Designing a minibinder against a bacterial DUF465 protein

A tyrosine sits near the middle of the binding site on the target, a bacterial DUF465 domain-containing protein, offering a broad aromatic surface among charged and aliphatic neighbors. The binder is an 81-residue minibinder with three helices. All structures and binding outcomes here come from computation, not measurement.

Target sequence: MENYSAEHNELVNQLRALYKKHRELDNFIVQRYNEYAPNEEIVRLKTKKLWYKDEIHRLETNLRTLA

Starting binder: MAKKSSSSSSDLMAIIDMPTALWRFIDDLLDGGDGYDSEKAAAAKAEMVAQFKSALEEFKDNASDSNKKLIENLIEMVEDL

The predicted pose of the binder on its target:
Amino acid sequence: MENYSAEHNELVNQLRALYKKHRELDNFIVQRYNEYAPNEEIVRLKTKKLWYKDEIHRLETNLRTLA
Amino acid sequence: MAKKSSSSSSDLMAIIDMPTALWRFIDDLLDGGDGYDSEKAAAAKAEMVAQFKSALEEFKDNASDSNKKLIENLIEMVEDL
């Protein structure tokens, strides 16, 4: 299986998008923390960050399976 | 199995594993903890990104034409981390 495929490229592009969204959310959490946002908001944002991390792991697994 | 150069799926897995491991390293680094230093974290990130990009360029030089396209996409991903 030596042929790089459109499927590999699509998964990489999806990973790139999720890595970007995860980083943006991480930066937003820092900003909100420094602005003294309520703890309930910080917890909700960190929960959303975990969802991105789970999706990233799922896509990484799919990409490795294609390899 | 470790040295199937022309059609080895292990080469693809290594190429894919490098930027995904780098992302996890950066995520752990930026999560911080006791002793977090944003300047040191940024410097460590920049150094690791440069090293992984250089390693991917070396893989690209020896890769099949189809794998070169994947590696180019992964280098762009590393640049954006």
């Amino acid at each position: 299986m030596e042929n790089y495929s459109a499927e590999h490229n699509e998964l990489v592009n999806q990973l790139r998008a999720l890595y970007k969204k995860h980083r943006e959310l991480d930066n937003f959490i820092v900003q909100r923390y420094n602005e003294y946002a309520p703890n309930e908001e910080i917890v909700r944002l960190k929960t959303k960050k975990l969802w991105y991390k789970d999706e990233i792991h799922r896509l990484e697994t799919n990409l490795r399976t294609l390899a | 199995m470790a040295k199937k150069s022309s059609s080895s799926s292990s080469d693809l897995m290594a190429i894919i594993d490098m930027p995904t491991a780098l992302w996890r390293f950066i995520d752990d680094l930026l999560d911080g903890g006791d002793g977090y230093d944003s300047e040191k974290a940024a410097a460590a990130k920049a150094e690791m990104v440069a090293q992984f990009k250089s390693a991917l360029e070396e893989f690209k030089d020896n890769a099949s034409d189809s794998n070169k396209k994947l590696i180019e996409n992964l280098i762009e991903m590393v640049e954006d981390l």

Each variant is made from the baseline, the best design so far, and compared with it. Mutations always refer to the binder.

1. What do D27S, K45Q, L70Y and L81F do to the starting design? Prediction: They are disfavored by the calculation, and the baseline stays. In binder helix 3, Tyr70 reaches target His8, Val12 and Leu63, where leucine only grazed Val12. However, Ser27 cannot keep aspartate's salt bridge to target Lys53, and binder Asn73 loses its hydrogen bond to target Asn13. These polar losses may outweigh the added packing.

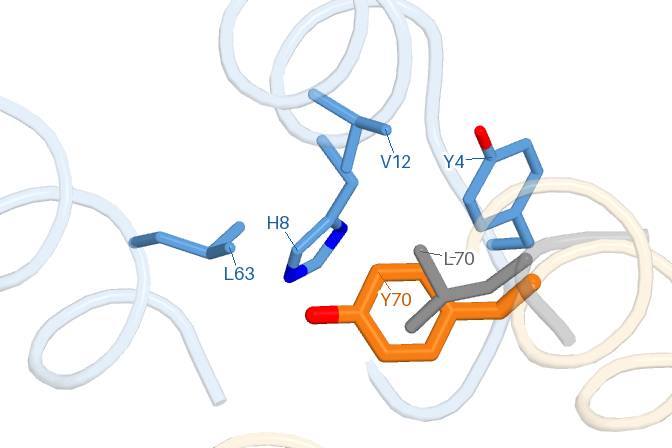
L70Y, with the old side chain in gray, the new one in orange, and target Tyr4, His8, Val12 and Leu63 in blue. In every panel, a dashed line is a polar contact in that particular model; the discussion ignores those that don't recur across predictions.

2. How do L12M, I16Y, I26Y and D31K fare? Prediction: They are predicted to weaken binding greatly and are dropped. In the baseline, binder Leu12 and Ile16 rest against target Ala67 and Leu63, and loop residue Asp31 pairs with target Lys49. The variant has no reliable placement, so crowding by the tyrosines and repulsion of the new lysine are only possibilities.

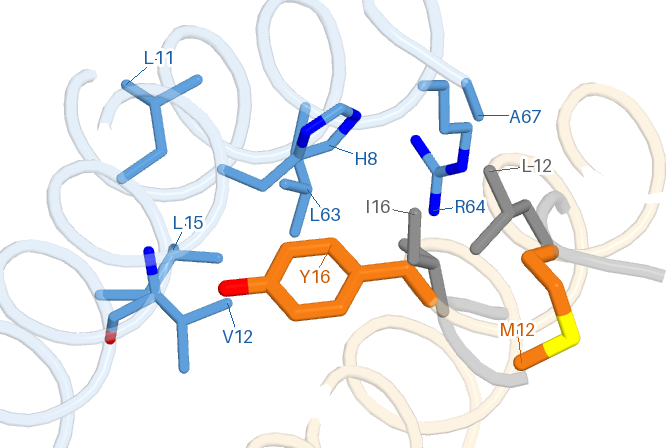
I16Y and L12M laid onto the earlier design's pose, near target His8, Leu63, Arg64 and Ala67.

3. What follows from I26V, L74Y and L81I? Prediction: A predicted loss leaves the baseline unchanged. Binder Tyr74 keeps leucine's contact with target Val12 and adds a hydrogen bond to target His8, while Val26 and Ile81 behave much like their predecessors. Binder Asn73 again loses its bond to target Asn13, but otherwise the contacts do little to explain the result.

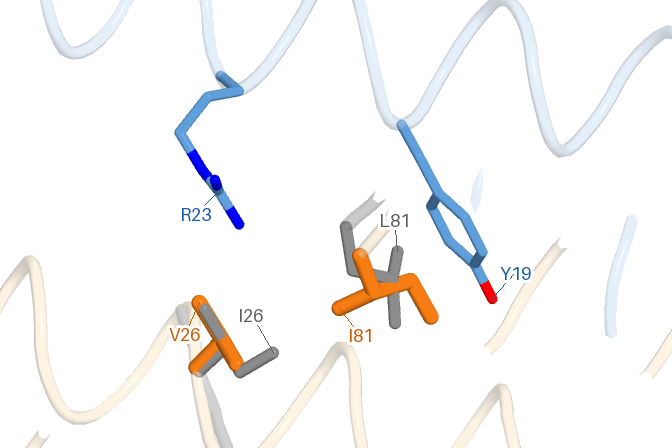
L81I and I26V beside target Tyr19 and Arg23.

4. Do K45R, N67Y, D80Y and L81F help or hurt? Prediction: The calculation disfavors them, and none is kept. In binder helix 3, Tyr80 lies against target Arg16, Tyr19 and Lys20 but gives up aspartate's salt bridge to Arg16. Binder Asn73 also loses hydrogen bonds to target Asn13 and Arg16. New salt bridges, including one from Arg45 to target Asp26, apparently do not compensate.

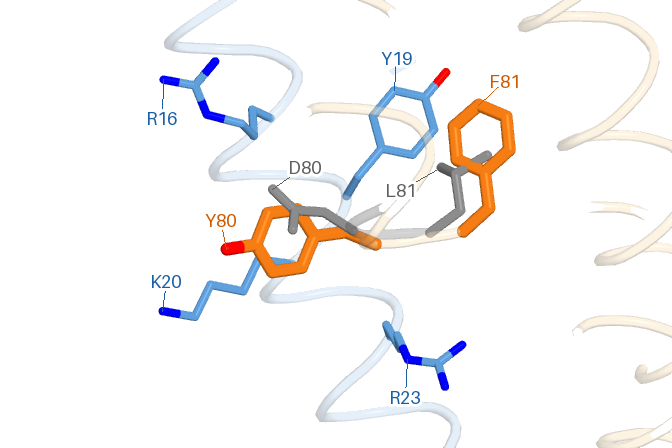
D80Y and L81F near target Arg16, Tyr19, Lys20 and Arg23, with the old binder laid onto the new pose.

5. What is the effect of S6E, I16L, R24L and L30M? Prediction: The predicted loss is large, so the baseline stands. Of the replaced residues, Ile16 leaned on target Leu63 and Arg24 sat near the like charge of target Lys53. Removing that repulsion might seem useful, but the variant finds no dependable binding position, leaving the cause unresolved.

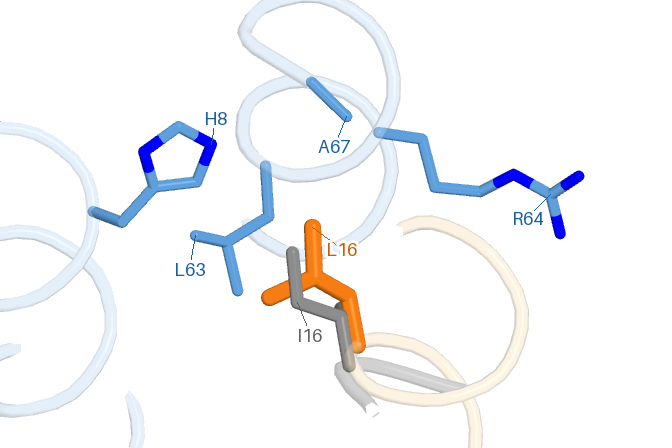
I16L among target His8, Leu63, Arg64 and Ala67.

6. How does the pair W23K and M77T compare? Prediction: It is strongly disfavored by the calculation and is set aside. Binder Trp23 in helix 1 covered target Tyr19, His22 and Ile56, while Met77 in helix 3 met target Arg16 and Tyr19. Shrinking both together may strip too much packing from the tyrosine in this design, though there is no trustworthy complex to inspect.

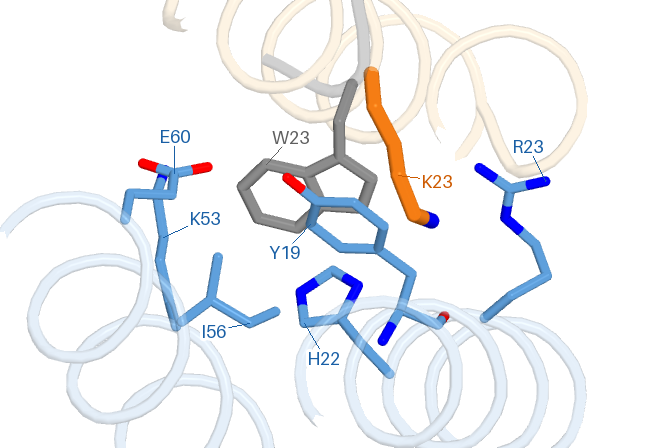
W23K laid onto the earlier design's pose, near target Tyr19, His22, Arg23 and Ile56.

7. What happens with I16W and T20I, both in helix 1? Prediction: They are predicted to strengthen binding, and both enter the baseline. Binder Trp16 keeps the contact with target Leu63 and extends to Tyr4, His8 and Ala67. Binder Ile20 gives up threonine's hydrogen bond to target Arg64, stays against Glu60 and reaches Leu15. Burying more nonpolar surface plausibly helps, although the mutations cannot be credited separately.

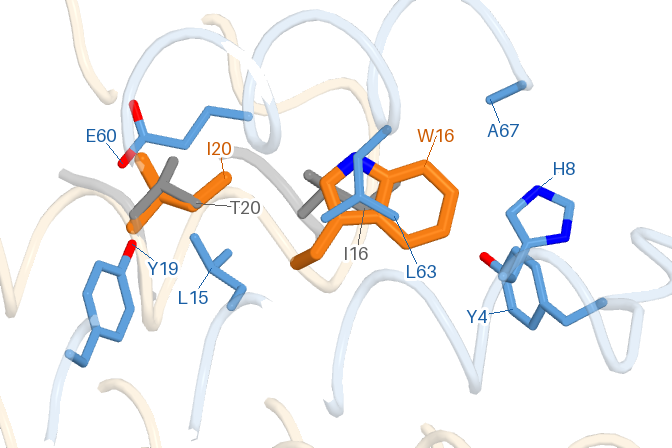
I16W and T20I with target Tyr4, His8, Leu15, Glu60 and Leu63.

8. Where do I15M, D17S, S66G and L70V lead? Prediction: They bring a large predicted loss and are discarded. Binder Met15 lacks isoleucine's contact with target Tyr4, and binder Trp16 also leaves that ring. The shorter Val70 meets target Ser5 and Asn9, whereas leucine spanned Tyr4, His8, Asn9 and Val12. Packing here seems to loosen, and glycine may also destabilize helix 3.

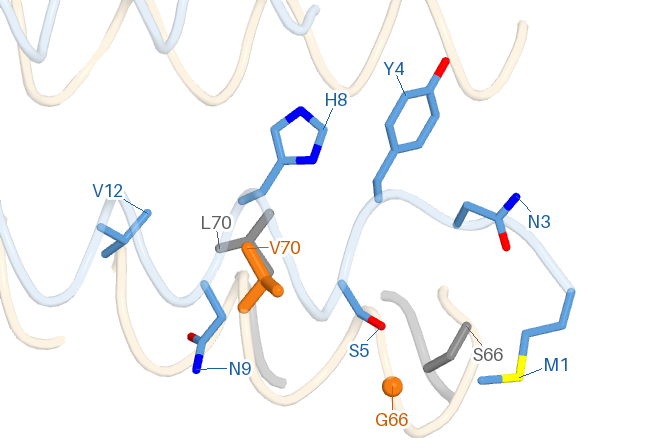
L70V and S66G near target Asn3, Tyr4, Ser5, His8, Asn9 and Val12.

9. How does the calculation judge W16I, N67S and N73E? Prediction: It disfavors them, and the baseline is retained. Binder Ile16 holds target Leu63 and Ala67 but no longer reaches Tyr4 or His8. Binder Ser67 loses asparagine's hydrogen bonds to the target backbone. Binder Glu73 only skims target Asn9, Asn13 and Arg16, to which asparagine was hydrogen bonded. An amide, able to both donate and accept, may suit that cluster better.

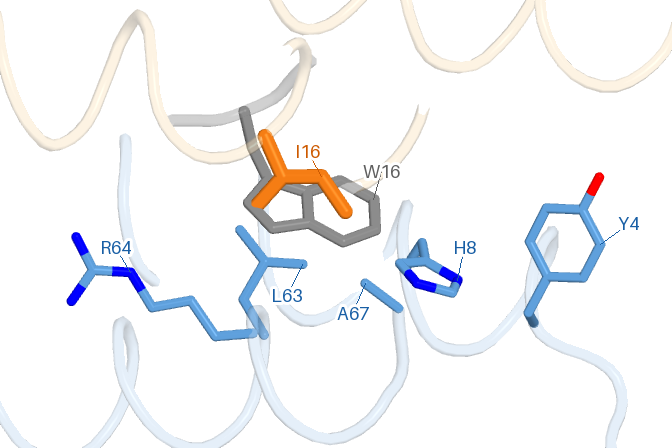
W16I with target Tyr4, His8, Leu63, Arg64 and Ala67.

10. What comes of I26V, L74Y and D80A? Prediction: Binding is predicted to weaken sharply, and nothing carries forward. Binder Ile26 only brushed target Arg23, Leu74 touched target Val12, and Asp80 paired with target Arg16. Alanine cannot form that salt bridge, but without a credible docked arrangement the loss cannot be traced to any one mutation.

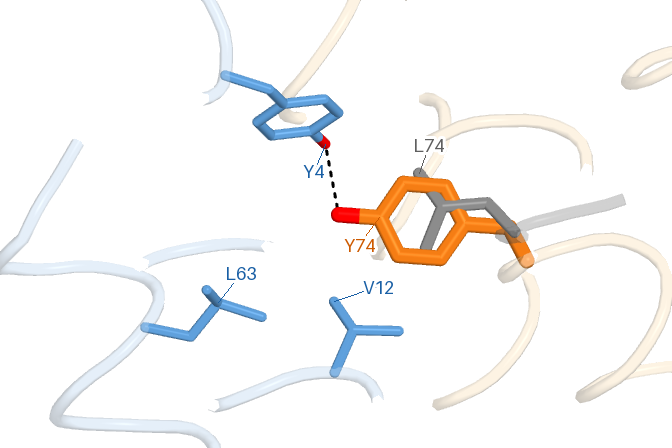
L74Y near target Tyr4, Val12 and Leu63.

11. What about W16I, W23K, I26V and D80A together? Prediction: The set is favored by the calculation and becomes the baseline. Binder Lys23 lacks tryptophan's reach to target Lys53 and Ile56, but lies along Tyr19 and hydrogen bonds to His22, despite the nearby positive Arg23. Binder Ile16 retains target Leu63, Val26 stays marginal, and Ala80 loses the salt bridge to target Arg16. The contacts do not readily explain the gain. Each mutation has appeared in a disfavored variant, so context seems to matter.

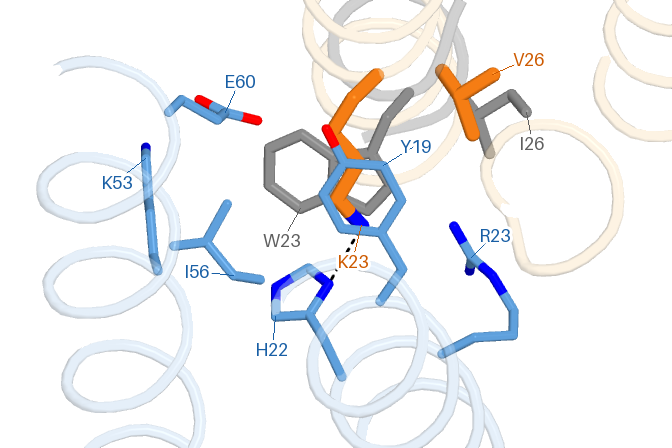
W23K and I26V with target Tyr19, His22, Arg23, Lys53 and Ile56.

12. How do S7I, I20N, R24E and K45Y affect the design? Prediction: They are heavily disfavored by the calculation, and the baseline holds. Binder Ile20 nestled against target Glu60 and Arg64, and Arg24 formed a salt bridge with that glutamate. No convincing complex emerges, but Glu24 could repel target Glu60, while Asn20 would offer less nonpolar surface.

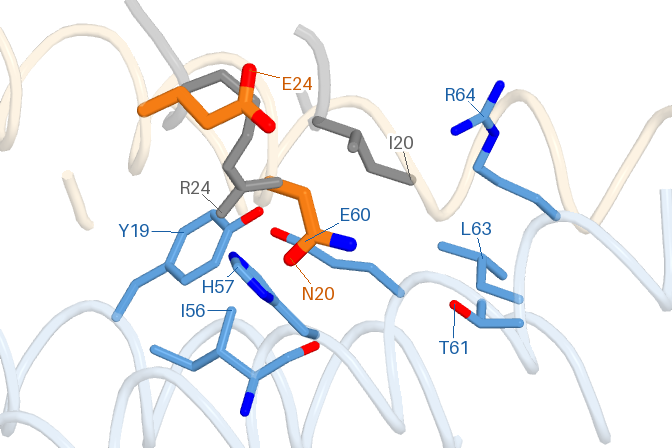
I20N and R24E laid onto the earlier design's pose, near target His57, Glu60 and Arg64.

13. What results from L12I, M13L, Y36P and L81I? Prediction: This is a predicted gain, and all four join the baseline. Binder Leu13 settles against target Ala67, which methionine only grazed. Terminal Ile81 preserves leucine's contact with target Tyr19 and its backbone hydrogen bond to target Arg23. Binder positions 12 and 36 have no lasting target contact before or after, so the small interface changes explain the result only partly.

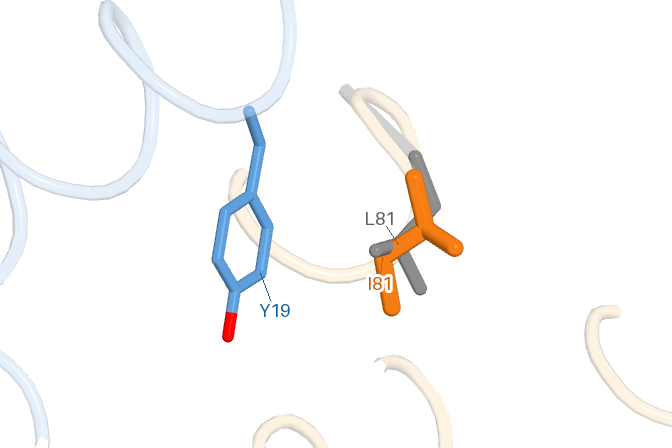
L81I beside target Tyr19.

14. How do I12K, L30M, F52T and N67S compare with the baseline? Prediction: Predicted binding is about the same, and they are not adopted. Previously unengaged, binder positions 12 and 67 now both touch target Tyr4, and Lys12 hydrogen bonds to the backbone of target Asn3. Binder Met30 and Thr52 make little or no contact. The additions may be offset by loss of the salt bridge from binder Asp27 to target Arg23.

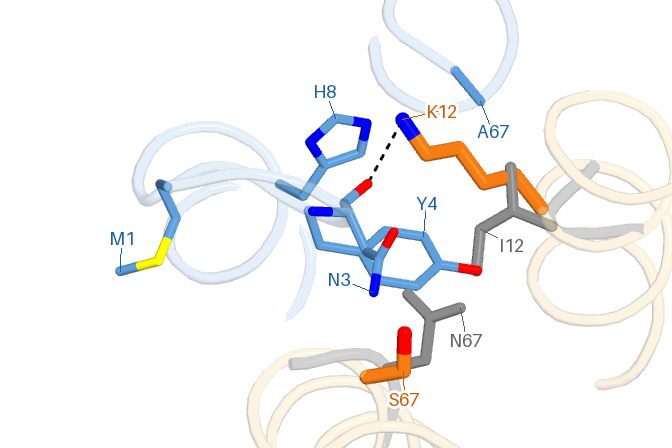
I12K and N67S near target Asn3, Tyr4, His8 and Ala67.

15. What do I20T, L30M and N67S bring? Prediction: They are predicted to weaken binding and are left behind. Binder Thr20 still meets target Glu60 but loses isoleucine's contact with Arg64, while binder Met30 and Ser67 hardly engage. Those two also appeared in the neutral variant 14, which points toward position 20, where the larger nonpolar isoleucine may better cover the target's side-chain stems.

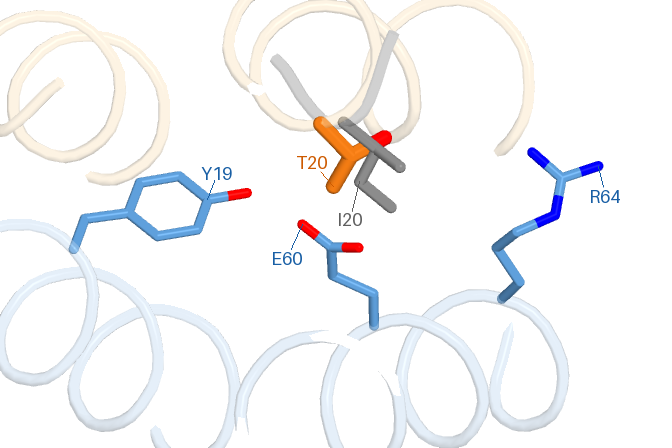
I20T with target Tyr19, Glu60 and Arg64.

16. Do L13I, I20T and A80E help or hurt? Prediction: A large predicted loss keeps the baseline in place. Binder Leu13 had contacted target Ala67, Ile20 target Glu60 and Arg64, and Ala80 target Lys20. Glutamate near lysine looks reasonable, but the variant cannot be placed with confidence. Disturbing two packing positions in helix 1 is one possible cause.

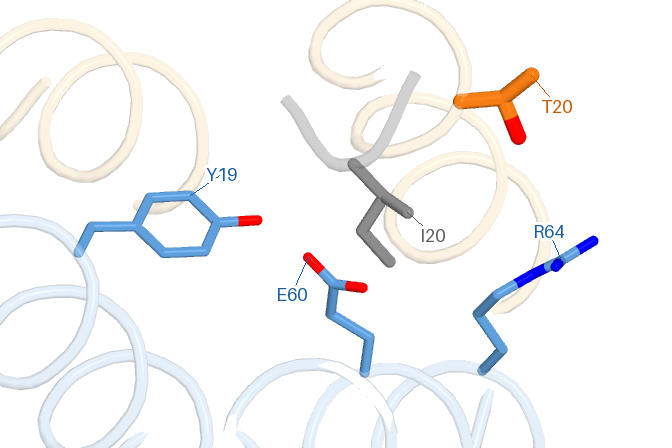
I20T laid onto the earlier design's pose, with target Tyr19, Glu60 and Arg64.

17. What is the effect of P19V, L74Y and M77T? Prediction: They are predicted to strengthen binding and form the new baseline. Binder Val19 rests on target Tyr19, which proline scarcely reached, and may also regularize helix 1. Binder Tyr74 keeps target Val12 and adds a hydrogen bond to His8. Binder Thr77 gives up methionine's contact with target Val12, retains Leu15, Arg16 and Tyr19, and hydrogen bonds to Arg16. Together they appear to suit this mixed polar and nonpolar surface.

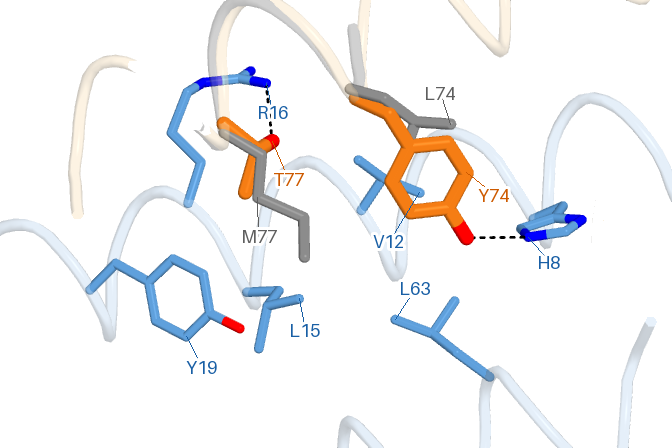
M77T and L74Y with target His8, Val12, Leu15, Arg16 and Tyr19.

18. How do L70S, N73W and A80W, all in helix 3, fare? Prediction: The calculation strongly disfavors them, and the baseline remains. Binder Ser70 leaves target His8 and Asn9 for Tyr4. Binder Trp73 keeps a backbone hydrogen bond but forfeits asparagine's side-chain bonds to target Asn9, Asn13 and Arg16. Binder Trp80 adds contact with target Arg16, yet bulk seems a poor substitute for that polar network.

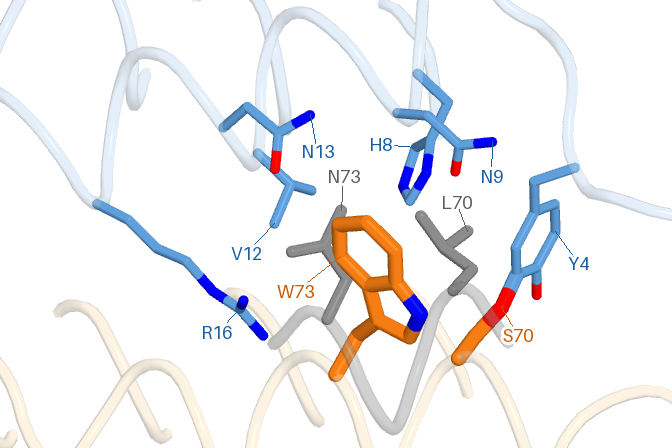
N73W and L70S near target Tyr4, His8, Asn9, Asn13 and Arg16.

19. What follows from I12L, D17N, D27G and L70N? Prediction: The result is a predicted loss, and none is kept. Binder Leu12 gains packing around target Tyr4, but Asn70 lacks leucine's contacts with target His8 and Asn9. Binder Asn17 reduces a salt bridge with target Arg64 to a hydrogen bond, Gly27 abandons target Arg23, and binder Arg24 loses its salt bridge to target Glu60. Poorer charge pairing probably contributes.

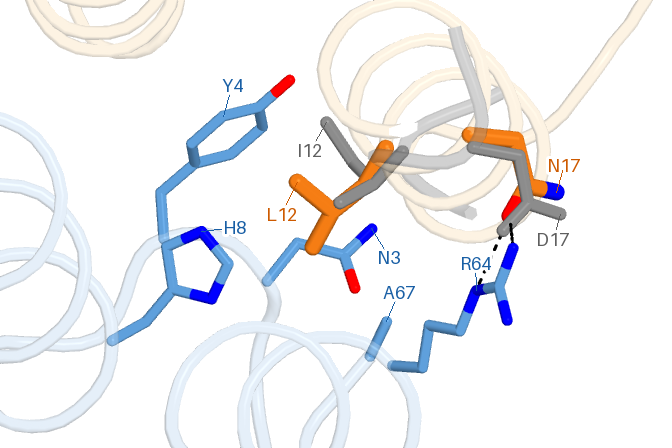
I12L and D17N with target Asn3, Tyr4, His8, Arg64 and Ala67.

The best design overall is variant 17, which is predicted to bind far better than the start. It carries L12I, M13L, P19V, T20I, W23K, I26V, Y36P, L74Y, M77T, D80A and L81I.

Final binder: MAKKSSSSSSDILAIIDMVIALKRFVDDLLDGGDGPDSEKAAAAKAEMVAQFKSALEEFKDNASDSNKKLIENYIETVEAI

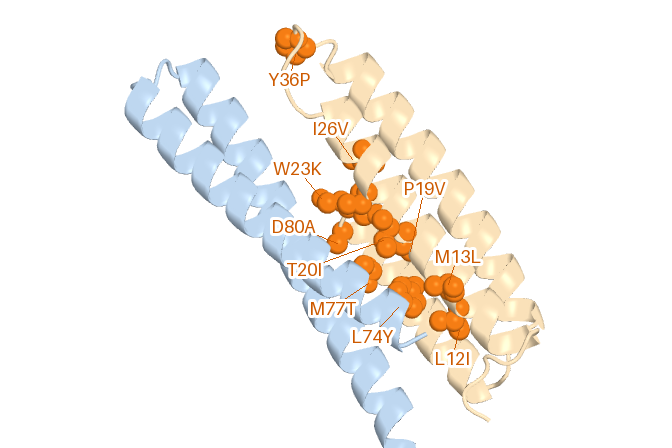
The whole final complex, with the target pale blue, the binder pale orange, and side chains that differ from the start as orange spheres.

What does this target want from a binder? Every variant combines mutations, so preferences at single positions are inferences. Along binder helix 1, the predictions favor aliphatic side chains: Leu13, Ile16 and Ile20 against the target stretch from Glu60 to Ala67. Target Tyr19 is surrounded by binder Val19, Lys23, Thr77 and Ile81, all offering carbon surface to its ring. Alongside this packing, the predictions favor complementary charges, with binder Asp17, Arg24, Asp27 and Asp31 facing target Arg64, Glu60, Arg23 and Lys49, respectively.

On binder helix 3, they favor Leu70 against target His8 and Asn9, a compact amide at position 73 for target Asn9, Asn13 and Arg16, and hydroxyl-bearing residues at 74 and 77 for target His8 and Arg16.

The predictions disfavor variants that make binder position 20 polar, replace Leu70 or Asn73, or remove or reverse those four charges. Extra aromatic bulk is no dependable route to a predicted gain. W23K, L74Y and M77T each occur in both favored and disfavored variants, so they are best judged together with the residues around them.